Mutating a nanobody against a response regulatory domain

The target is a response regulatory domain-containing protein from Desulfovibrionaceae.

Target sequence: MDILIVTSRPEHWAPVLPVMEGRGASVRQAGSLEQGMELVRQQAPALAVLDLGLEPEELRKAVIDILMVNAMIHTAAVSPMTAAEFHDKMEGLGMLMSLPVDFSVQDVEKMMTALEGLAG

Starting nanobody, numbered sequentially along its chain: QVQLQESGGGLVQAGGSLRLSCAASAALSRGNIMGWYRQAPGKERAAAAAALSSGITNAADSVKGRFTISRDNAKNTVYLQMNSLKPEDTAVYYCAARELDPDSRSYWGQGTQVTVSS

Computed backbone of the complex, before any changes:
């Protein structure tokens, strides 16, 4: 399962990469939205996770841009918004979920479980 | 459940044109994307073009300027106009749709063969 992480803070993901890989993920990383979009065009991931501190309007645009490349890509984002605020601001985009800024291993495991449920 | 039915594939000479059609058996939810994907022999399925229900469209770089996607909402149908066809465009072309809200659901057509001879 191919997962793309687009993050300005790759050190925050390093502890969870083994957990994701242990569940069968193949993880690619990008340091900017531009690099992330290039990787999406090269090979569409099953999940793209956006961790760039984007404001809600910027995040909506990024998700739409990803879906326009391949509508079957699932998306998630790291966000300071509560789950309720995130749902409200990101409505209509089919996003899998949000992760808190200080996400834990358990948060990532929940994301992986949710993604796996979509495969079946 | 929505079903997607493709038509319009076939054999064509390089430089030629084809128009693919894909009809949905029922209207999709208001927020949706319909698109065309293709799988060449020995390769993974890749997106070729997409159309958002709002009218925004995109095409893969490899086909940009040659392929045009359009929608007829009254007929629940999406089209792919393929011009200036090349042998590397030979593939099975699949229509696909994704409903974004409230439930994210995906649908695939059965595929239609496009063969471009040199």
């Amino acid at each position: 399962m191919d997962i793309l992480i687009v993050t300005s803070r790759p050190e925050h993901w390093a502890p969870v990469l083994p957990v994701m890989e242990g569940r069968g993920a193949s993880v690619r990383q990008a340091g900017s939205l531009e690099q992330g979009m290039e990787l999406v065009r090269q090979q569409a991931p099953a999940l793209a996770v956006l961790d760039l501190g984007l404001e809600p309007e910027e995040l909506r645009k990024a998700v739409i841009d990803i879906l326009m490349v391949n509508a079957m890509i699932h998306t998630a984002a790291v966000s300071p918004m509560t789950a309720a605020e995130f749902h409200d601001k990101m409505e209509g985009l089919g996003m899998l979920m949000s992760l808190p800024v200080d996400f834990s291993v358990q948060d990532v495991e929940k994301m992986m479980t949710a993604l796996e449920g979509l495969a079946g | 459940q929505v079903q997607l039915q493709e038509s319009g594939g076939g054999l064509v000479q390089a430089g030629g044109s084809l128009r693919l059609s894909c009809a949905a058996s029922a209207a999709l939810s208001r927020g949706n994307i319909m698109g065309w994907y293709r799988q060449a022999p020995g390769k993974e399925r890749a997106a070729a073009a997409a159309a958002l229900s709002s009218g925004i469209t995109n095409a893969a770089d490899s086909v940009k300027g040659r392929f045009t996607i359009s929608r007829d909402n009254a007929k629940n149908t999406v089209y792919l106009q393929m011009n200036s066809l090349k042998p590397e465009d030979t593939a099975v072309y699949y229509c696909a749709a994704r409903e974004l809200d409230p439930d994210s659901r995906s649908y695939w057509g059965q595929g239609t063969q496009v063969t471009v001879s040199s």

Nothing here is measured: all structures and effects on binding are model predictions.

1. The D101G mutant is set against the starting design, and its predicted binding is far inferior. D101, in the binder's CDR3, rests against target G92 and lies near target E91, another negative charge. Removing that repulsion might seem helpful, but the mutant has no reliable bound pose. Glycine gives up the side chain and loosens the backbone, which may cost more than the charge relief returns.

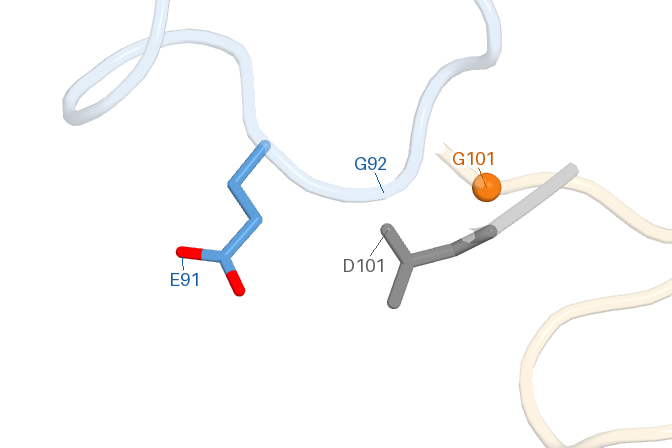
D101G laid onto the earlier pose near target E91 and G92, with the old side chain gray, the new one orange and target residues blue. These views use one predicted model apiece and draw its polar contacts as dashes; the discussion ignores those that don't recur across predictions.

2. The model says I56L strengthens the interface. In CDR2, isoleucine only grazes M68, an oily side chain on a target helix, whereas leucine packs against it. The two are the same size, but leucine branches farther from the backbone, which probably puts its bulk within reach of the methionine. I56L joins the working design.

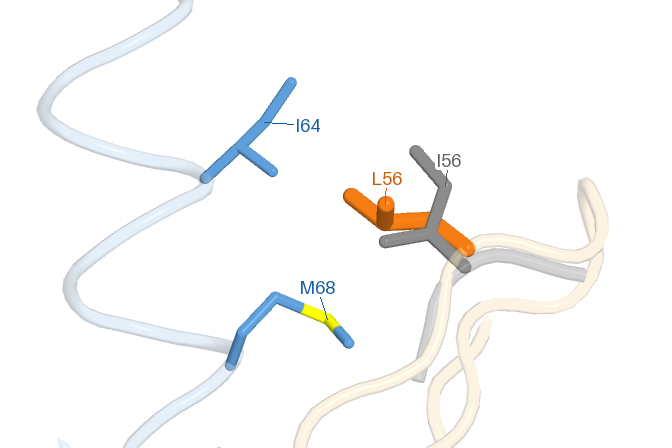
I56L with target I64 and M68.

3. When it comes to G31P, predicted binding gets better. The CDR1 glycine has no lasting contact with the target, while proline settles against G92 in a target loop. A target glycine leaves its backbone exposed for a small ring to lie on, and proline may also stiffen CDR1. The mutation is kept alongside I56L.

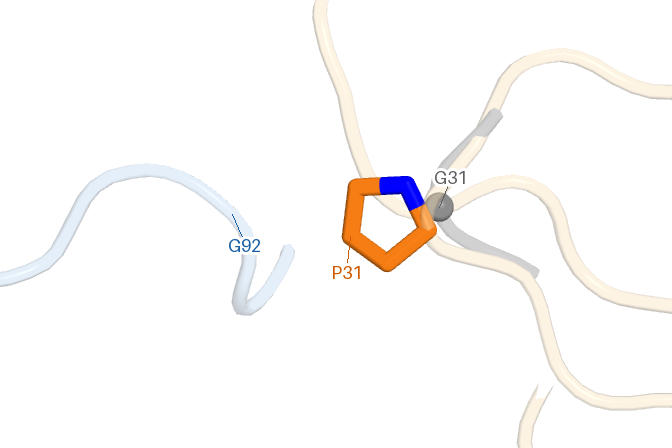
G31P with target G92.

4. Compared with the working design, N58V is predicted to bind far less well. N58, in CDR2, both packs against target M68 and hydrogen-bonds to its backbone; with valine, the model cannot place the binder confidently. Valine's side chain cannot form that bond, so the lesson seems to be that even an oily target residue can need a polar partner.

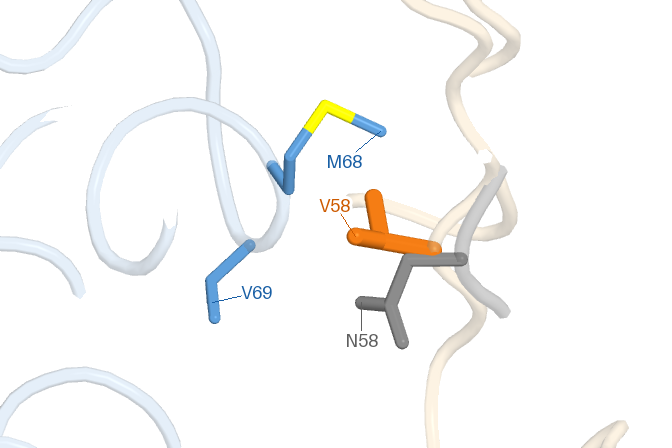
N58V laid onto the earlier pose, with target M68 and V69.

5. According to the model, L100Y greatly weakens the interface. L100, in CDR3, nestles against target L67, L93 and G94, and its backbone hydrogen-bonds to that of G94. The tyrosine mutant yields no trustworthy pose. A long, flat ring probably fits poorly where leucine bridges the target's helix and loop.

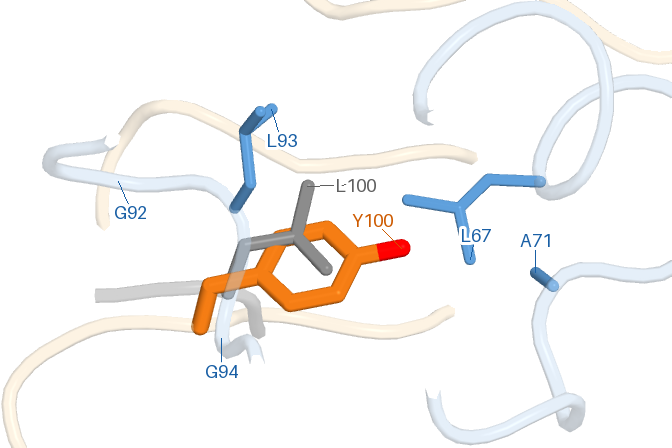
L100Y with target L67, A71, G92, L93 and G94.

6. With I33Q, computed binding gets much worse. I33, in CDR1, covers target L67 and A71, both nonpolar, and no dependable pose remains once it is replaced. Glutamine would put an amide on this surface, likely shedding water without gaining a hydrogen bond in return.

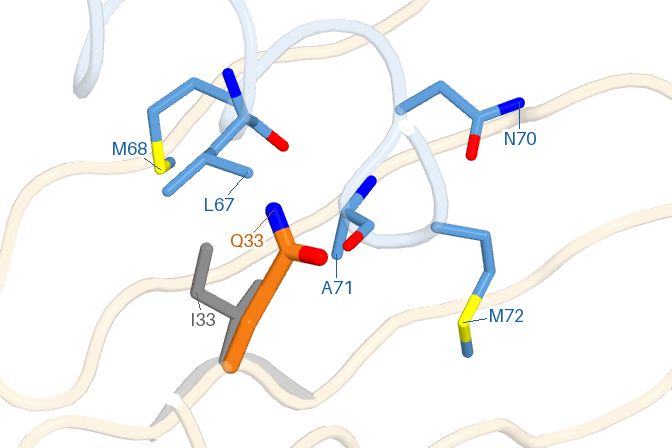
I33Q laid onto the earlier pose, with target L67, M68, N70, A71 and M72.

7. Set against the working design, L100R is far inferior in predicted binding. Leucine's contacts with target L67, L93 and G94 give way to an uncertain placement of the whole binder. Arginine is long and charged, and burying it between two target leucines would be costly. Like tyrosine, it also departs from leucine's compact shape.

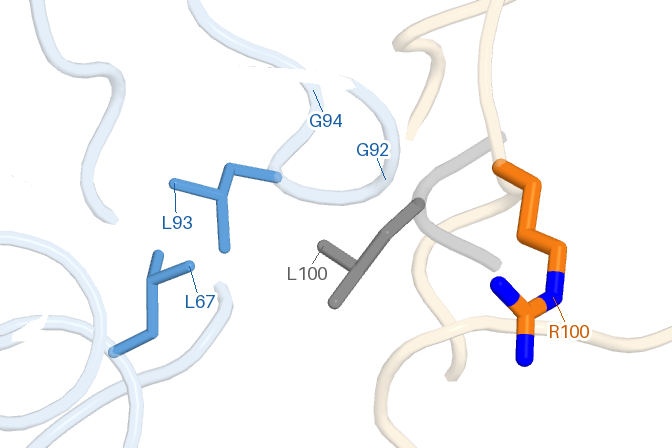
L100R with target L67, G92, L93 and G94.

8. The model has R98W weakening the interface severely. R98, in CDR3, packs on target A71 and hydrogen-bonds to the backbone of A71, I73 and G94, linking two target loops. The mutant has no convincing pose. Arginine's tip can donate hydrogen bonds to several carbonyl oxygens at once, which tryptophan's rigid ring, with its single donor, is unlikely to reproduce.

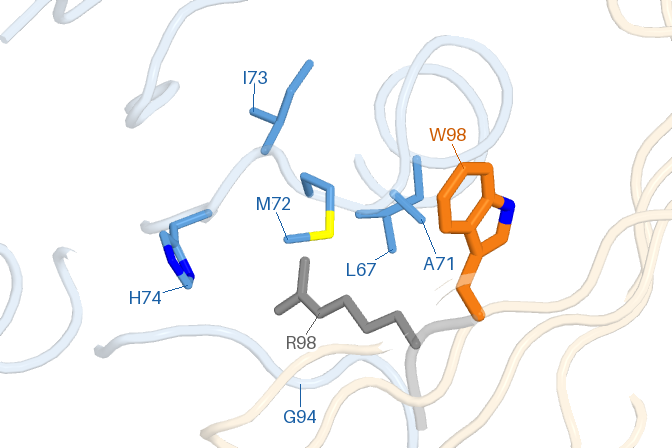
R98W with target L67, A71, M72, I73, H74 and G94.

9. As for R98H, predicted binding again gets far worse, and the model finds no secure pose. Histidine is polar and less bulky than tryptophan, but it is shorter than arginine and mostly uncharged at neutral pH. Together, the two mutants suggest that the target backbone at A71, I73 and G94 calls for arginine's reach and spread of donors.

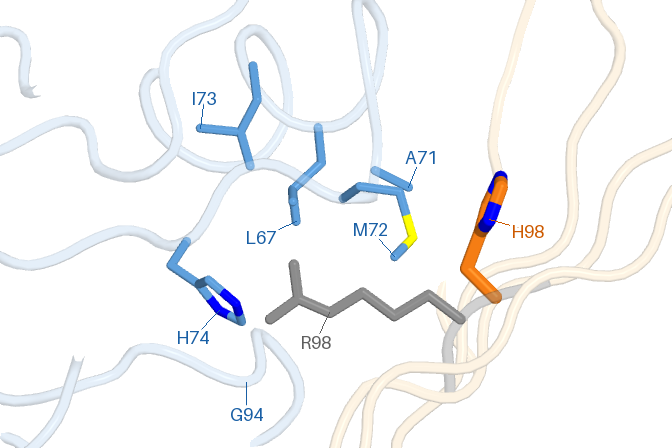
R98H with target L67, A71, M72, I73, H74 and G94.

10. The A51I mutant falls below the working design in predicted binding. The CDR2 alanine only brushes target M68, and isoleucine makes no persistent target contact at all. So slight a change in contacts hardly explains the result, though the extra bulk may disturb neighbouring A50 and L52, which both lie against that methionine.

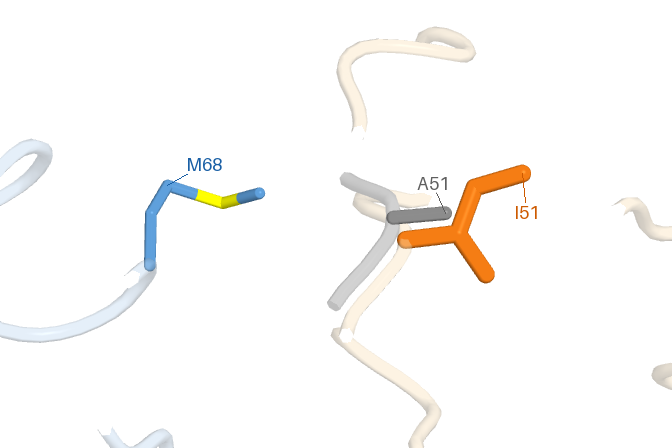
A51I with target M68.

11. The model says S106P weakens the interface considerably. Serine and proline at this CDR3 position both touch target M72. Elsewhere, the binder's framework Y37 gains contact with M72, while its R98 stops packing on target A71. These shifts seem small for so large a drop; perhaps proline, which restricts the backbone and lacks an amide hydrogen, distorts CDR3.

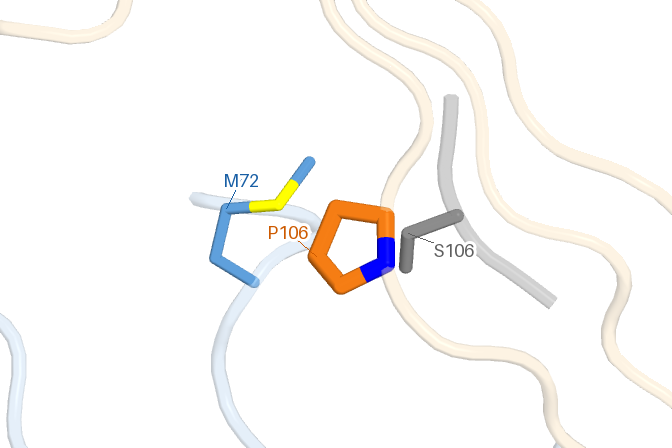
S106P with target M72.

12. When it comes to L100I, predicted binding gets far worse. Isoleucine matches leucine in size and oily character, yet the mutant has no reliable pose. Branching next to the backbone may spoil both the fit against target L67 and L93 and the backbone bond to G94. Taken with tyrosine and arginine, this points to shape as the requirement at position 100.

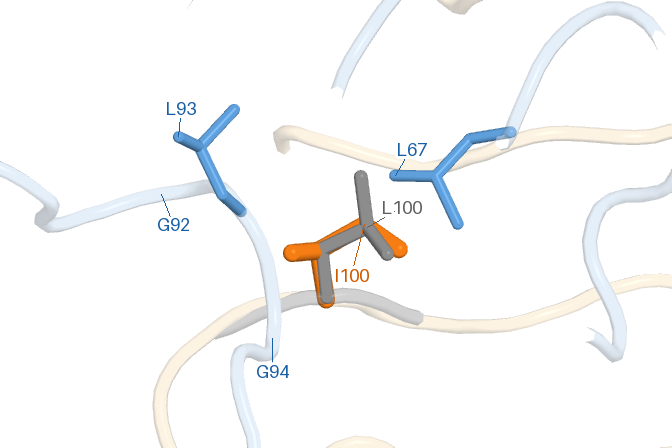
L100I laid onto the earlier pose, with target L67, G92, L93 and G94.

13. Against the working design, S104K is computed to bind less well. The CDR3 serine scarcely meets target G94, whereas lysine packs on it and hydrogen-bonds to the backbone of target M95. Other binder residues gain too: I33 reaches target M68, R98 reaches M72, and D101 bonds to the L93 backbone while leaving the vicinity of E91. However, R98 no longer packs on target A71, and L100 loses its backbone bond to G94. The new contacts apparently come at the expense of more valuable ones.

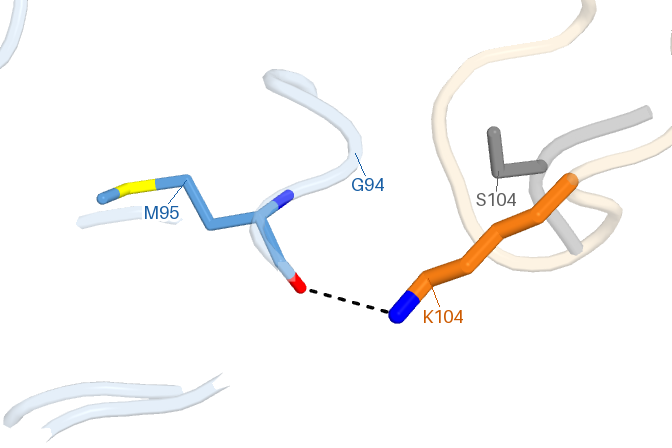
S104K with target G94 and M95.

14. In the model, A97Y weakens the interface drastically. A97, at the base of CDR3, makes only glancing contact with target M72, yet tyrosine leaves the binder without a credible pose. The contacts do not account for this. A large ring may crowd the nanobody itself and displace the adjacent R98.

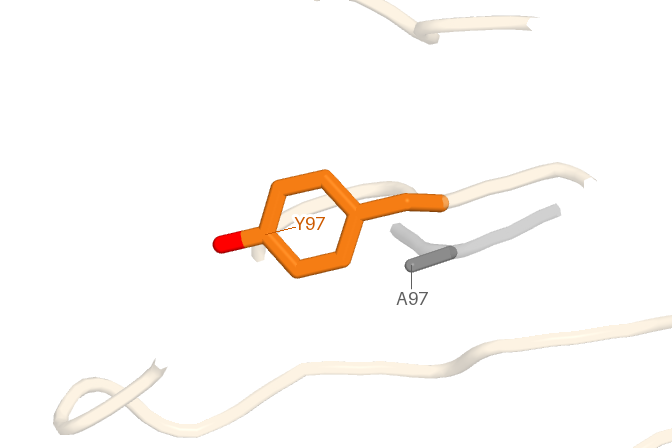
A97Y, with no target residue close enough to be drawn.

15. With L52M, predicted binding gets better. Both side chains at this CDR2 position pack against target M68, so the contacts alone do not show why. Methionine is unbranched and flexible, and may mould itself more closely to the target's own methionine. L52M enters the working design with G31P and I56L.

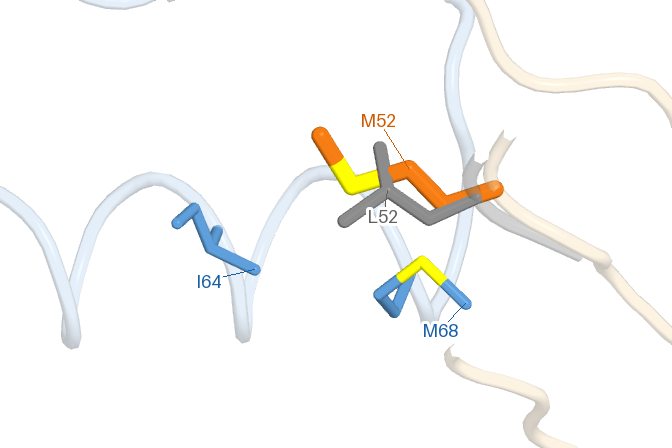
L52M with target I64 and M68.

16. The L100T mutant is compared with the updated working design, and its predicted binding is far inferior. Where leucine engages target L67, L93 and G94, threonine gives no well-defined pose. It is smaller, partly polar and branched like isoleucine, so it probably cannot fill the same space. Leucine stays.

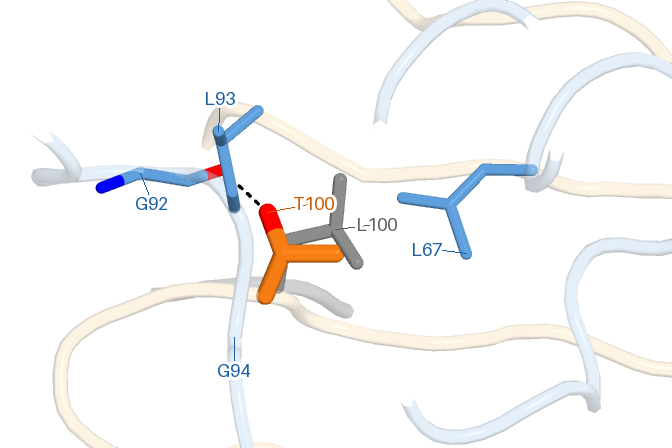
L100T with target L67, G92, L93 and G94.

The best design overall is G31P/L52M/I56L. It has a confidently modelled interface and is predicted to bind far better than the starting nanobody.

Final sequence: QVQLQESGGGLVQAGGSLRLSCAASAALSRPNIMGWYRQAPGKERAAAAAAMSSGLTNAADSVKGRFTISRDNAKNTVYLQMNSLKPEDTAVYYCAARELDPDSRSYWGQGTQVTVSS

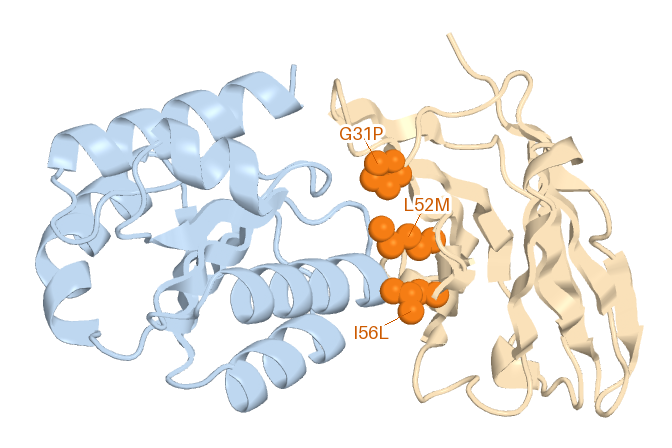
The final complex, with the target pale blue, the binder pale orange and the side chains that differ from the start as orange spheres.

The predictions favor a binder that surrounds the target's helical L67 and M68 with well-fitted nonpolar side chains and hydrogen-bonds to the backbone of the nearby loops. Around target M68, they favor methionine at binder position 52 and leucine at 56, next to A50, with N58 supplying a hydrogen bond. Binder I33 provides nonpolar cover for target L67 and A71, and proline at 31 suits target G92.

In CDR3, the predictions favor arginine at 98 for the target backbone at A71, I73 and G94, and leucine at 100, where even its isomer fares badly. D101 is preferred to glycine despite the nearby target E91. Binder Y37 and A47 meet target N70, and W108 joins S106 against target M72, although these framework residues are not varied here.

The changes to avoid, on these predictions, are removing the hydrogen-bonding side chains at binder positions 58 and 98, putting a polar amide at 33, altering the shape at 100, adding bulk at 51 or 97, and introducing lysine at 104 or proline at 106. The modelled gains all come from modest nonpolar changes in CDR1 and CDR2 that leave CDR3 as it is.